What a designed minibinder needs at one face of a glyoxalase-family protein

Target, a Glyoxalase/bleomycin resistance protein/dioxygenase superfamily protein from Nevskiaceae (possibly one domain of it): MGADTSGPIRQLAYVVDDLDASIDRWVRLHGVGPWTVFRNAAMRGSCRGEPTEVRMHVALSYRDELQIELIQSLSRTPSPYQHADGRPRRGMHHIAWHSTDLDRDIADAKRRGLAPVFEAGNGVVRVADFEAPDESGPLYELIEAVPAVLDGFADGCRQCADWDGITAIAADFDLGKPASP
Starting binder, a 68-residue minibinder and the first template: MTKEQREEVKKALLESKSSKELVKELSKIKEKYPEITENQLFRVRQAYIFYINYQASEEQLERVMFSN

Folding the sequences together gives this model.
Amino acid sequence: MGADTSGPIRQLAYVVDDLDASIDRWVRLHGVGPWTVFRNAAMRGSCRGEPTEVRMHVALSYRDELQIELIQSLSRTPSPYQHADGRPRRGMHHIAWHSTDLDRDIADAKRRGLAPVFEAGNGVVRVADFEAPDESGPLYELIEAVPAVLDGFADGCRQCADWDGITAIAADFDLGKPASP
Amino acid sequence: MTKEQREEVKKALLESKSSKELVKELSKIKEKYPEITENQLFRVRQAYIFYINYQASEEQLERVMFSN
Repeated sequence: MGADTSGPIRQLAYVVDDLDASIDRWVRLHGVGPWTVFRNAAMRGSCRGEPTEVRMHVALSYRDELQIELIQSLSRTPSPYQHADGRPRRGMHHIAWHSTDLDRDIADAKRRGLAPVFEAGNGVVRVADFEAPDESGPLYELIEAVPAVLDGFADGCRQCADWDGITAIAADFDLGKPASP
Repeated sequence: MTKEQREEVKKALLESKSSKELVKELSKIKEKYPEITENQLFRVRQAYIFYINYQASEEQLERVMFSN
């Protein structure tokens, strides 16, 4: 992915062992917050050509014009959170760009030698992840930049710019349990 | 929320092309059904964030919007 097709980097994502501990570190050590949390989320897609459902706890926040995503993997199904041989990925998982023409950008990534790893979509928004097969590095993700995605990104940036510096979690939803009283 | 109210809210979420459009549609729904609370509307806006960032299924959206 080059800056001329995708613009600036828009997201950094980390796979972590303990989501709550990682949120605390990002608040305390890096001054990033507040976070929106979705626990027991499920995402359906295709990983290395195989249909899959991936389960995770996830959290989103923003620094300037960069989205930070923290992911705690909960499933052993094929997912972008493991290497092809099943070993877990840990640490910085992917960097992402917004794409204004996802099909073109996917084709371009393949021509440049990136290998597709994961795709997911819900009829409105799609993502695609790639790896450089000869590189020990992160995955490279394209996020389809439809107006809804761009608007949500801008709103998240504003929320974090207005942050009180104290409140770690602005919203916390457990999708595997009824809402707590 | 009643079944009718949940159907209208879900339709607004799935058809909105921006957060601003969603807020506008939710305001119309609130005027039609004044008993809908601000917390319920907040949950719908959070479900929309989940929908656009994680390609959520309709079942998961309903859990964010309507679970107690």

Where does the binder sit? The modelled site on the target mixes greasy and polar ground. Strands supply Phe38, Ala41, Met56, Val58, Leu60, Val125, Val127, Ala171 and Phe173, with Glu69 and Gln67 among them. Around these lie a helix carrying Pro147, Ala148, Asp151 and Asp155, and loops that include Asn122, Val124, Leu175 and the stretch from Pro178 to Pro181. The binder covers the strands mostly with its helix 3 (Phe42 to Tyr54) and helix 4 (Gln60, Arg63, Val64), while Lys17, Ser18 and Ser19 meet the target's helix.

How far can the answers be trusted? Structures and binding effects alike are computed, not measured; they are plausible, but remain predictions. Each trial makes one swap in the template, which is the best-ranked design so far.

1. Should I expect Tyr54→Lys, in helix 3 of the starting binder, to boost binding? Result: No, expect a large decline, so the template stays as it is. Tyr54 lies against the target's Met56 and Val58 and hydrogen-bonds to Glu69. With Lys54 the model no longer settles on a reliable pose, so there are no new contacts to compare. Lysine's charge could suit Glu69, but it probably makes a poor partner for the greasy residues alongside.

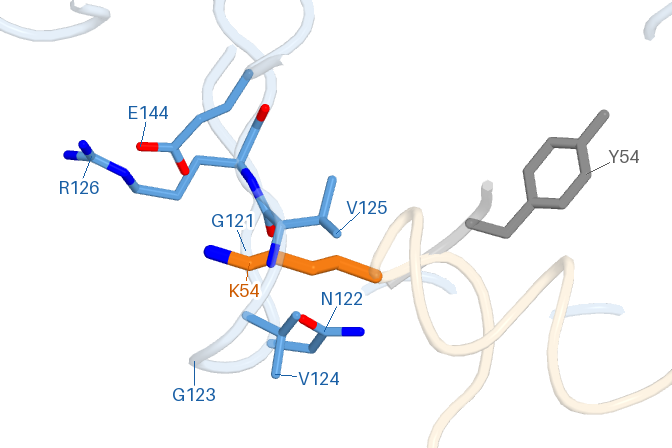
Close-up of Tyr54→Lys, laid onto the earlier design's pose, with the old side chain gray, the new one orange and target residues, including Asn122, Val124 and Glu144, in blue. Here and below, any dashes link polar atoms that lie close in one sampled model; the text counts only contacts that most of the models share.

2. In helix 4, does Val64→Ile reduce the binder's affinity for the target? Result: No, it is predicted to raise it, and Ile64 joins the template. Both side chains rest on the target's Phe38, Phe173 and Leu175. The likely gain is size: isoleucine brings a little more greasy surface to the same greasy spot. Elsewhere, the binder's Arg6 now hydrogen-bonds to the backbone of Ser180 and Pro181, and Ile49 touches Phe38.

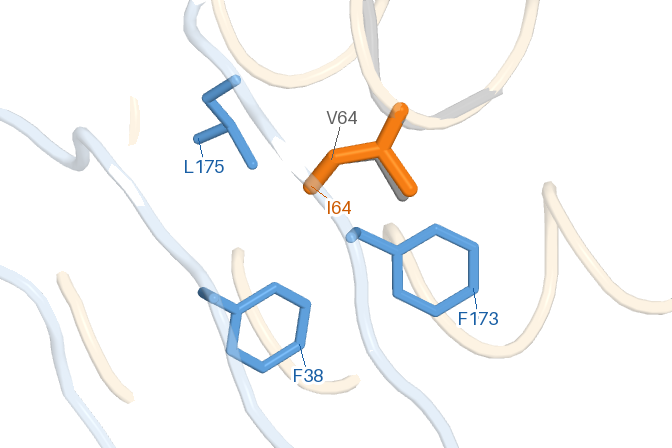
Close-up of Val64→Ile with the target's Phe38, Phe173 and Leu175.

3. Would the Ile64→Thr variant hurt the binder's grip on the target? Result: Yes, it is expected to weaken binding greatly, and Ile64 is kept. Ile64 sits among Phe38, Phe173 and Leu175 of the target. The model finds no dependable pose with Thr64, so its contacts cannot be read. Threonine is smaller than isoleucine and carries a polar hydroxyl, which probably suits this greasy pocket badly.

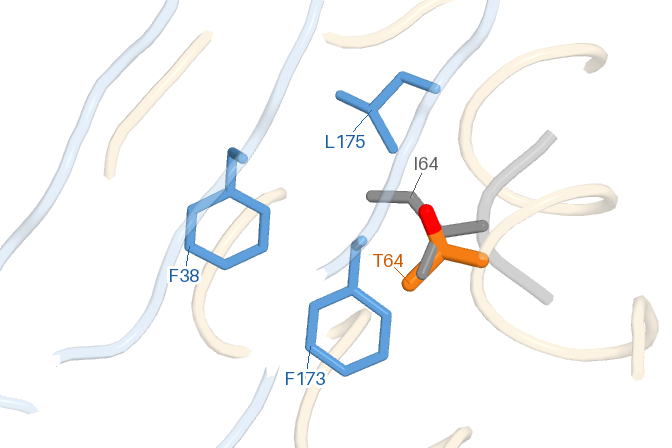
Close-up of Ile64→Thr with the target's Phe38, Phe173 and Leu175.

4. Should I expect Ser19→Asp, at helix 2, to boost binding? Result: No, expect a decline, a plain one, and the template is unchanged. Ser19 hydrogen-bonds to the target's Asp151 through both backbone and side chain, and its side chain also reaches Asp155. Asp19 places a negative charge close to Asp155, which is negative too. Repulsion between like charges is the probable reason.

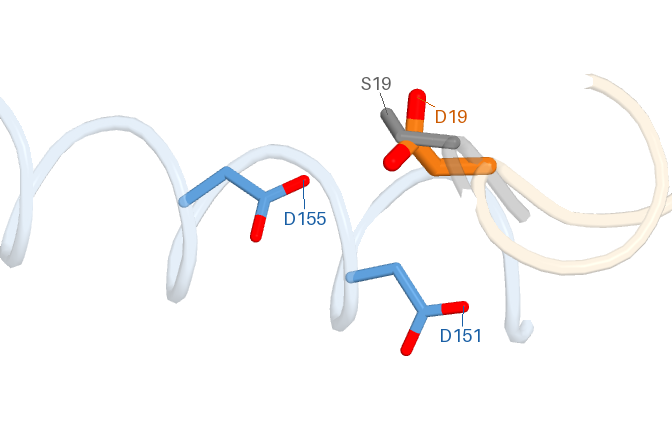
Close-up of Ser19→Asp with the target's Asp151 and Asp155.

5. In the middle of helix 3, does Phe50→Val reduce the binder's affinity for the target? Result: Yes, the model has it falling sharply, and Phe50 stays. Phe50 fills a space beside the target's Phe38, Ala41 and Leu175. Val50 still touches Phe38 and Leu175 and picks up Phe173, but loses Ala41. The whole pose shifts, and Arg6 loses its bonds to Ser180 and Pro181. Valine is also greasy, so its smaller size is the likelier fault.

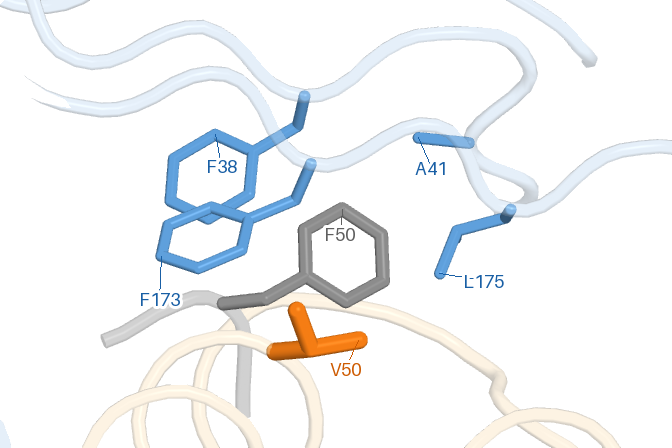
Close-up of Phe50→Val with the target's Phe38, Ala41, Phe173 and Leu175.

6. Would the Gln55→Phe variant, in the loop after helix 3, hurt the binder's grip on the target? Result: No, it is predicted to improve it, and Phe55 enters the template beside Ile64. Gln55 touches the target's Gly121, Asn122 and Val127. Phe55 keeps all three and adds Met43, Ala120 and Val125. A large greasy side chain probably suits this mostly nonpolar patch better than a polar one. The gain comes despite losses elsewhere, among them the Ser19 backbone bond to Asp151 and the Asn53 bond to Gln67.

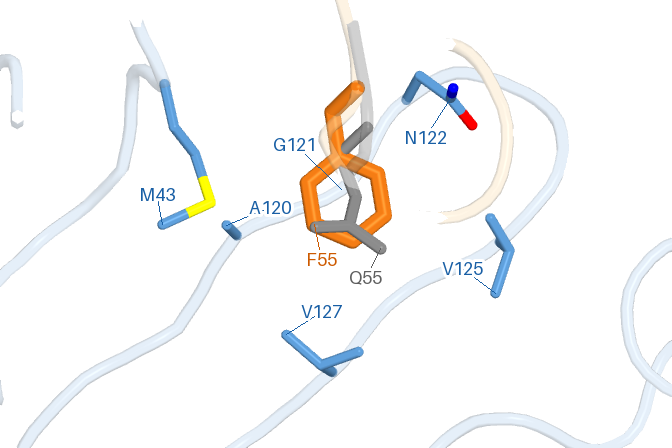
Close-up of Gln55→Phe with the target's Met43, Ala120, Gly121, Asn122, Val125 and Val127.

7. Should I expect Gln60→Lys, in helix 4, to boost binding? Result: No, expect a large decline, and Gln60 remains. The side chain of Gln60 hydrogen-bonds to the backbone of the target's Ala42 and rests on Ala42 and Leu175. Lys60 bonds to the backbone of Leu175 instead and loses Ala42 altogether. One hydrogen bond replaces another, so the count alone does not explain the drop; the added positive charge may be unwelcome here.

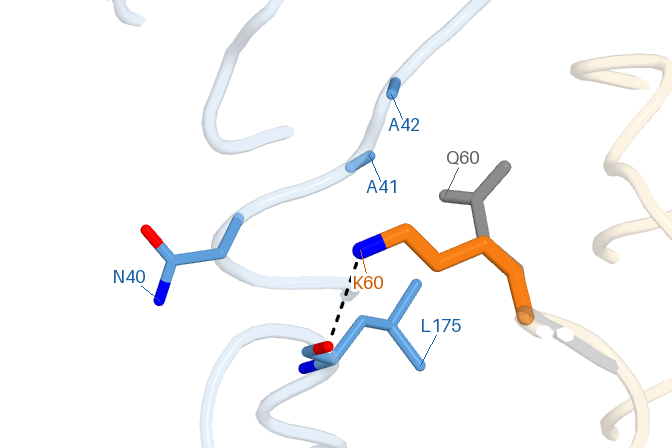
Close-up of Gln60→Lys with the target's Asn40, Ala41, Ala42 and Leu175.

8. In helix 1, does Arg6→Asn reduce the binder's affinity for the target? Result: No, it is predicted to leave it as it is, and the template keeps Arg6. The arginine side chain hydrogen-bonds to the backbone of the target's Ser180 and Pro181. The shorter Asn6 makes no lasting contact. Meanwhile Gln60 gains a bond to the backbone of Asn40, and Arg63 gains one to the backbone of Lys177, which may make up for the loss.

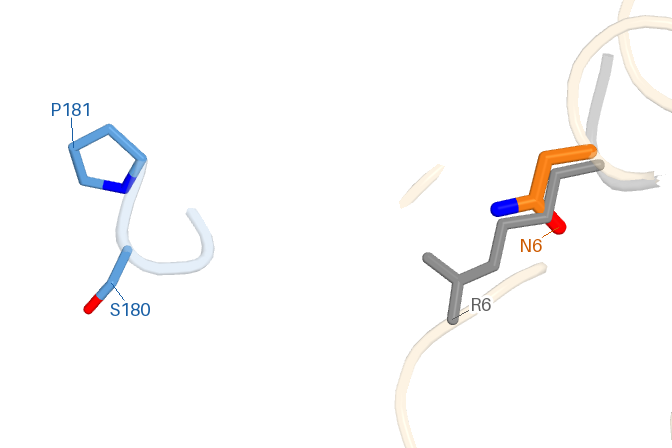
Close-up of Arg6→Asn with the target's Ser180 and Pro181.

9. Would the Ser18→Gly variant, in the loop before helix 2, hurt the binder's grip on the target? Result: No, binding should hold steady, and Ser18 stays in the template. In the current template Ser18 lies on the target's Pro147. Gly18, with no side chain beyond a hydrogen, only grazes Ala148 and Asp151. The serine side chain is small to begin with, so little is probably lost.

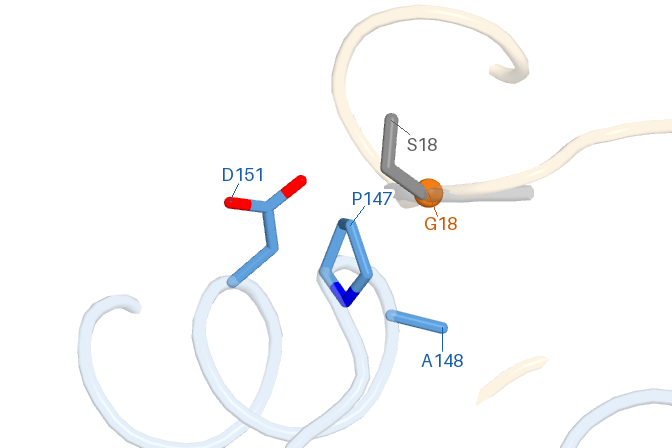
Close-up of Ser18→Gly with the target's Pro147, Ala148 and Asp151.

10. Should I expect Ser67→Asn, near the end of the chain, to boost binding? Result: No, expect no change, and the template stands. Ser67 makes only glancing contact with the target's Pro178, Ala179 and Ser180. Asn67 settles more firmly on Ala179, but the neighbouring Phe66 loses its backbone hydrogen bonds to Ser180. The local gain and loss may cancel.

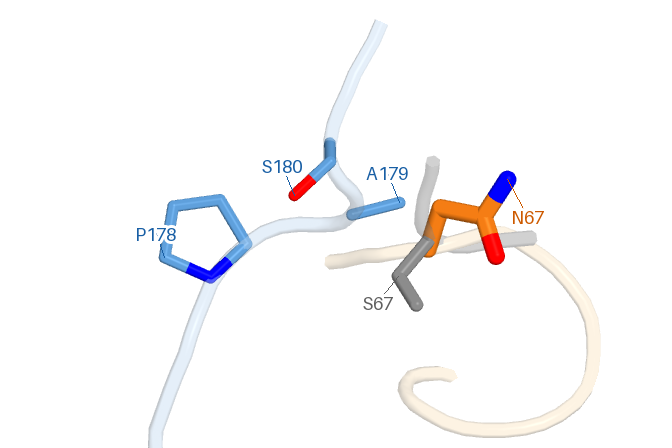
Close-up of Ser67→Asn with the target's Pro178, Ala179 and Ser180.

11. At the start of helix 3, does Phe42→Ile reduce the binder's affinity for the target? Result: Yes, a large loss is predicted, and Phe42 stays. Phe42 rests on the target's Ala171, whereas Ile42 has no lasting contact. The Gln60 bond to Ala42 and the Phe66 backbone bonds to Ser180 go as well. Isoleucine is greasy too, so greasiness alone seems not to be enough; the larger aromatic ring probably matters.

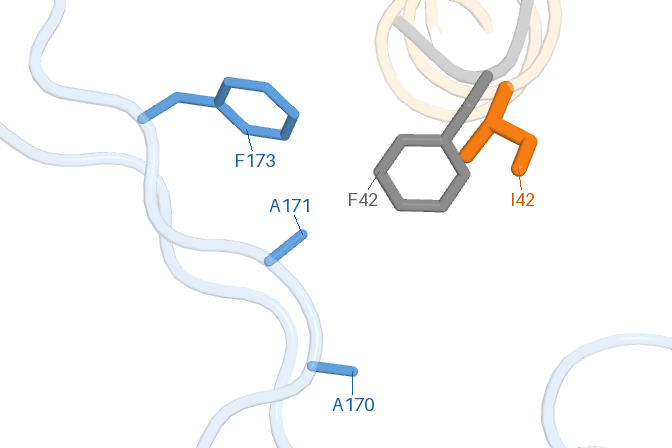
Close-up of Phe42→Ile with the target's Ala170, Ala171 and Phe173.

12. Would the Ile52→Val variant, in helix 3, hurt the binder's grip on the target? Result: No, the prediction is that binding holds steady, and Ile52 is retained. Ile52 touches the target's Val124, Val125, Ala148 and Val149. Val52 keeps only the last two. Valine is slightly smaller but just as nonpolar, which may be why the trim is tolerated.

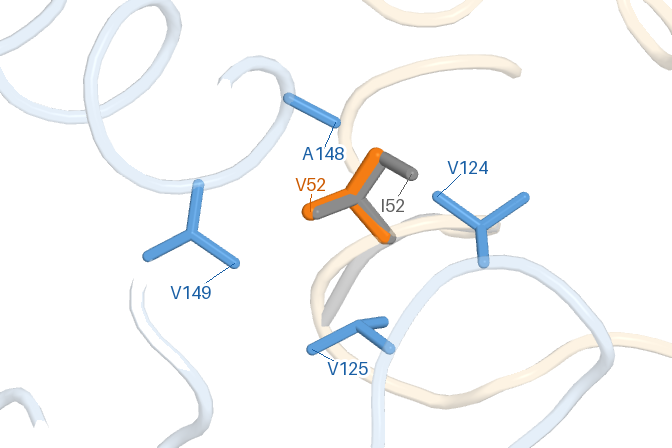
Close-up of Ile52→Val with the target's Val124, Val125, Ala148 and Val149.

13. Should I expect Phe55→Met to boost binding? Result: No, expect no change, and Phe55 remains in the template. Met55 touches the same six target residues as Phe55: Met43, Ala120, Gly121, Asn122, Val125 and Val127. Around it, Asn53 regains its bond to Gln67 while Tyr51 lets go of Asn122. Both side chains are large and nonpolar, so the patch probably does not need an aromatic ring.

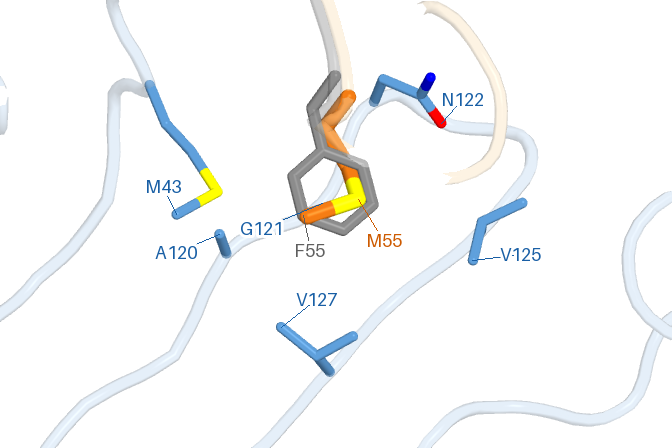
Close-up of Phe55→Met with the target's Met43, Ala120, Gly121, Asn122, Val125 and Val127.

14. Back near the chain's end, does Ser67→Leu reduce the binder's affinity for the target? Result: No, the model leaves it as it is, and Ser67 stays. Leu67 lies on the target's Ala179, where Ser67 only brushes past. Once more Phe66 loses its backbone bonds to Ser180, and Arg63 loses Pro178. As with Asn67, the new contact may merely offset what goes missing nearby.

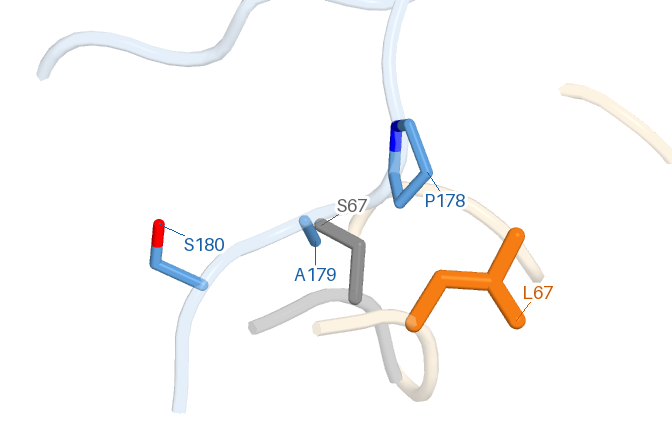
Close-up of Ser67→Leu with the target's Pro178, Ala179 and Ser180.

15. Would the Phe50→Tyr variant hurt the binder's grip on the target? Result: Yes, it is expected to weaken binding greatly, and the template keeps Phe50. Tyr50 still touches the target's Phe38 and Leu175, and even gains Phe173 with a hydrogen bond to its backbone. Yet it loses Ala41, the pose shifts, and Phe42 and Arg43 lose their contacts with Ala171 and Phe173. The added hydroxyl probably fits poorly in a space that suits a purely greasy ring.

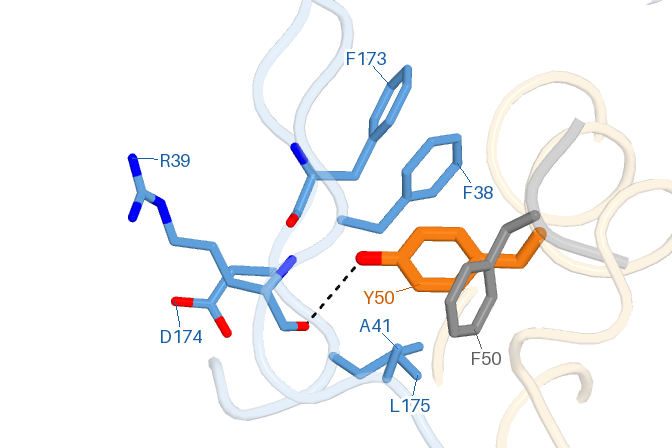
Close-up of Phe50→Tyr with the target's Phe38, Arg39, Ala41, Phe173, Asp174 and Leu175.

16. Should I expect Phe42→Gln to boost binding? Result: No, expect a large decline, and Phe42 stays. Gln42, like Ile42, makes no lasting contact where Phe42 rests on the target's Ala171. Here the pose shifts too, and Arg43 loses Phe173. Glutamine is polar and lacks the ring, so it probably cannot replace phenylalanine's greasy contact.

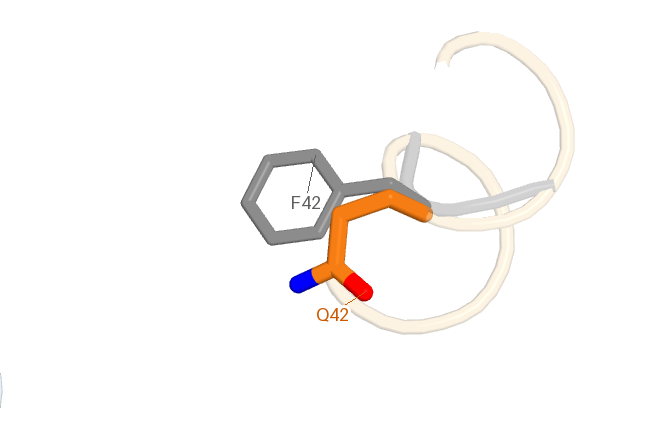
Close-up of Phe42→Gln, with the old binder laid onto the new pose; no target residue is close enough to be drawn.

17. Does Phe50→Met reduce the binder's affinity for the target? Result: No, it is predicted to leave it as it is, and the template does not change. Met50 keeps the target's Phe38 and Ala41 but loses Leu175. Gln60 gains Ala41 and a bond to the backbone of Asn40, while Phe66 loses a backbone bond to Ser180. Methionine is large and nonpolar, which probably lets it stand in for phenylalanine.

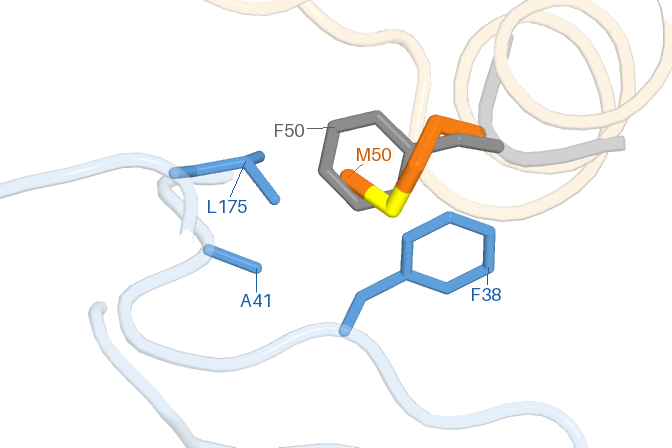
Close-up of Phe50→Met with the target's Phe38, Ala41 and Leu175.

Which design comes out best? It is the template carrying Val64→Ile and Gln55→Phe, with a large predicted improvement over the starting binder.

Best design: MTKEQREEVKKALLESKSSKELVKELSKIKEKYPEITENQLFRVRQAYIFYINYFASEEQLERIMFSN

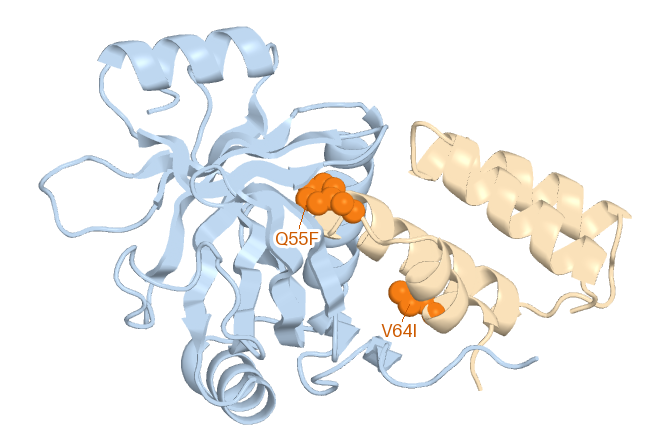
The whole final complex, with the target pale blue, the binder pale orange and the side chains that differ from the start shown as orange spheres.

What does this target want from a binder? The predictions favor large, greasy side chains over its strands. Position 50 favors phenylalanine or methionine; valine seems too small and tyrosine too polar. Position 55 favors phenylalanine or methionine over glutamine. Position 64 favors isoleucine, then valine, with threonine far behind. Position 42 favors phenylalanine, since neither isoleucine nor glutamine holds its contact. At position 52, isoleucine and valine do equally well.

Polar positions need closer matching. Tyrosine at 54 combines greasy contact with a bond to Glu69, and lysine does not replace it. Glutamine at 60 is favored over lysine, though the reason is less clear. Near Asp151 and Asp155, the predictions favor serine at 19 and advise against adding negative charge. Positions 6, 18 and 67 look forgiving in the few swaps tried. Arg43, Gln46 and Tyr51 also touch the target, but no trial changes them, so their importance remains open.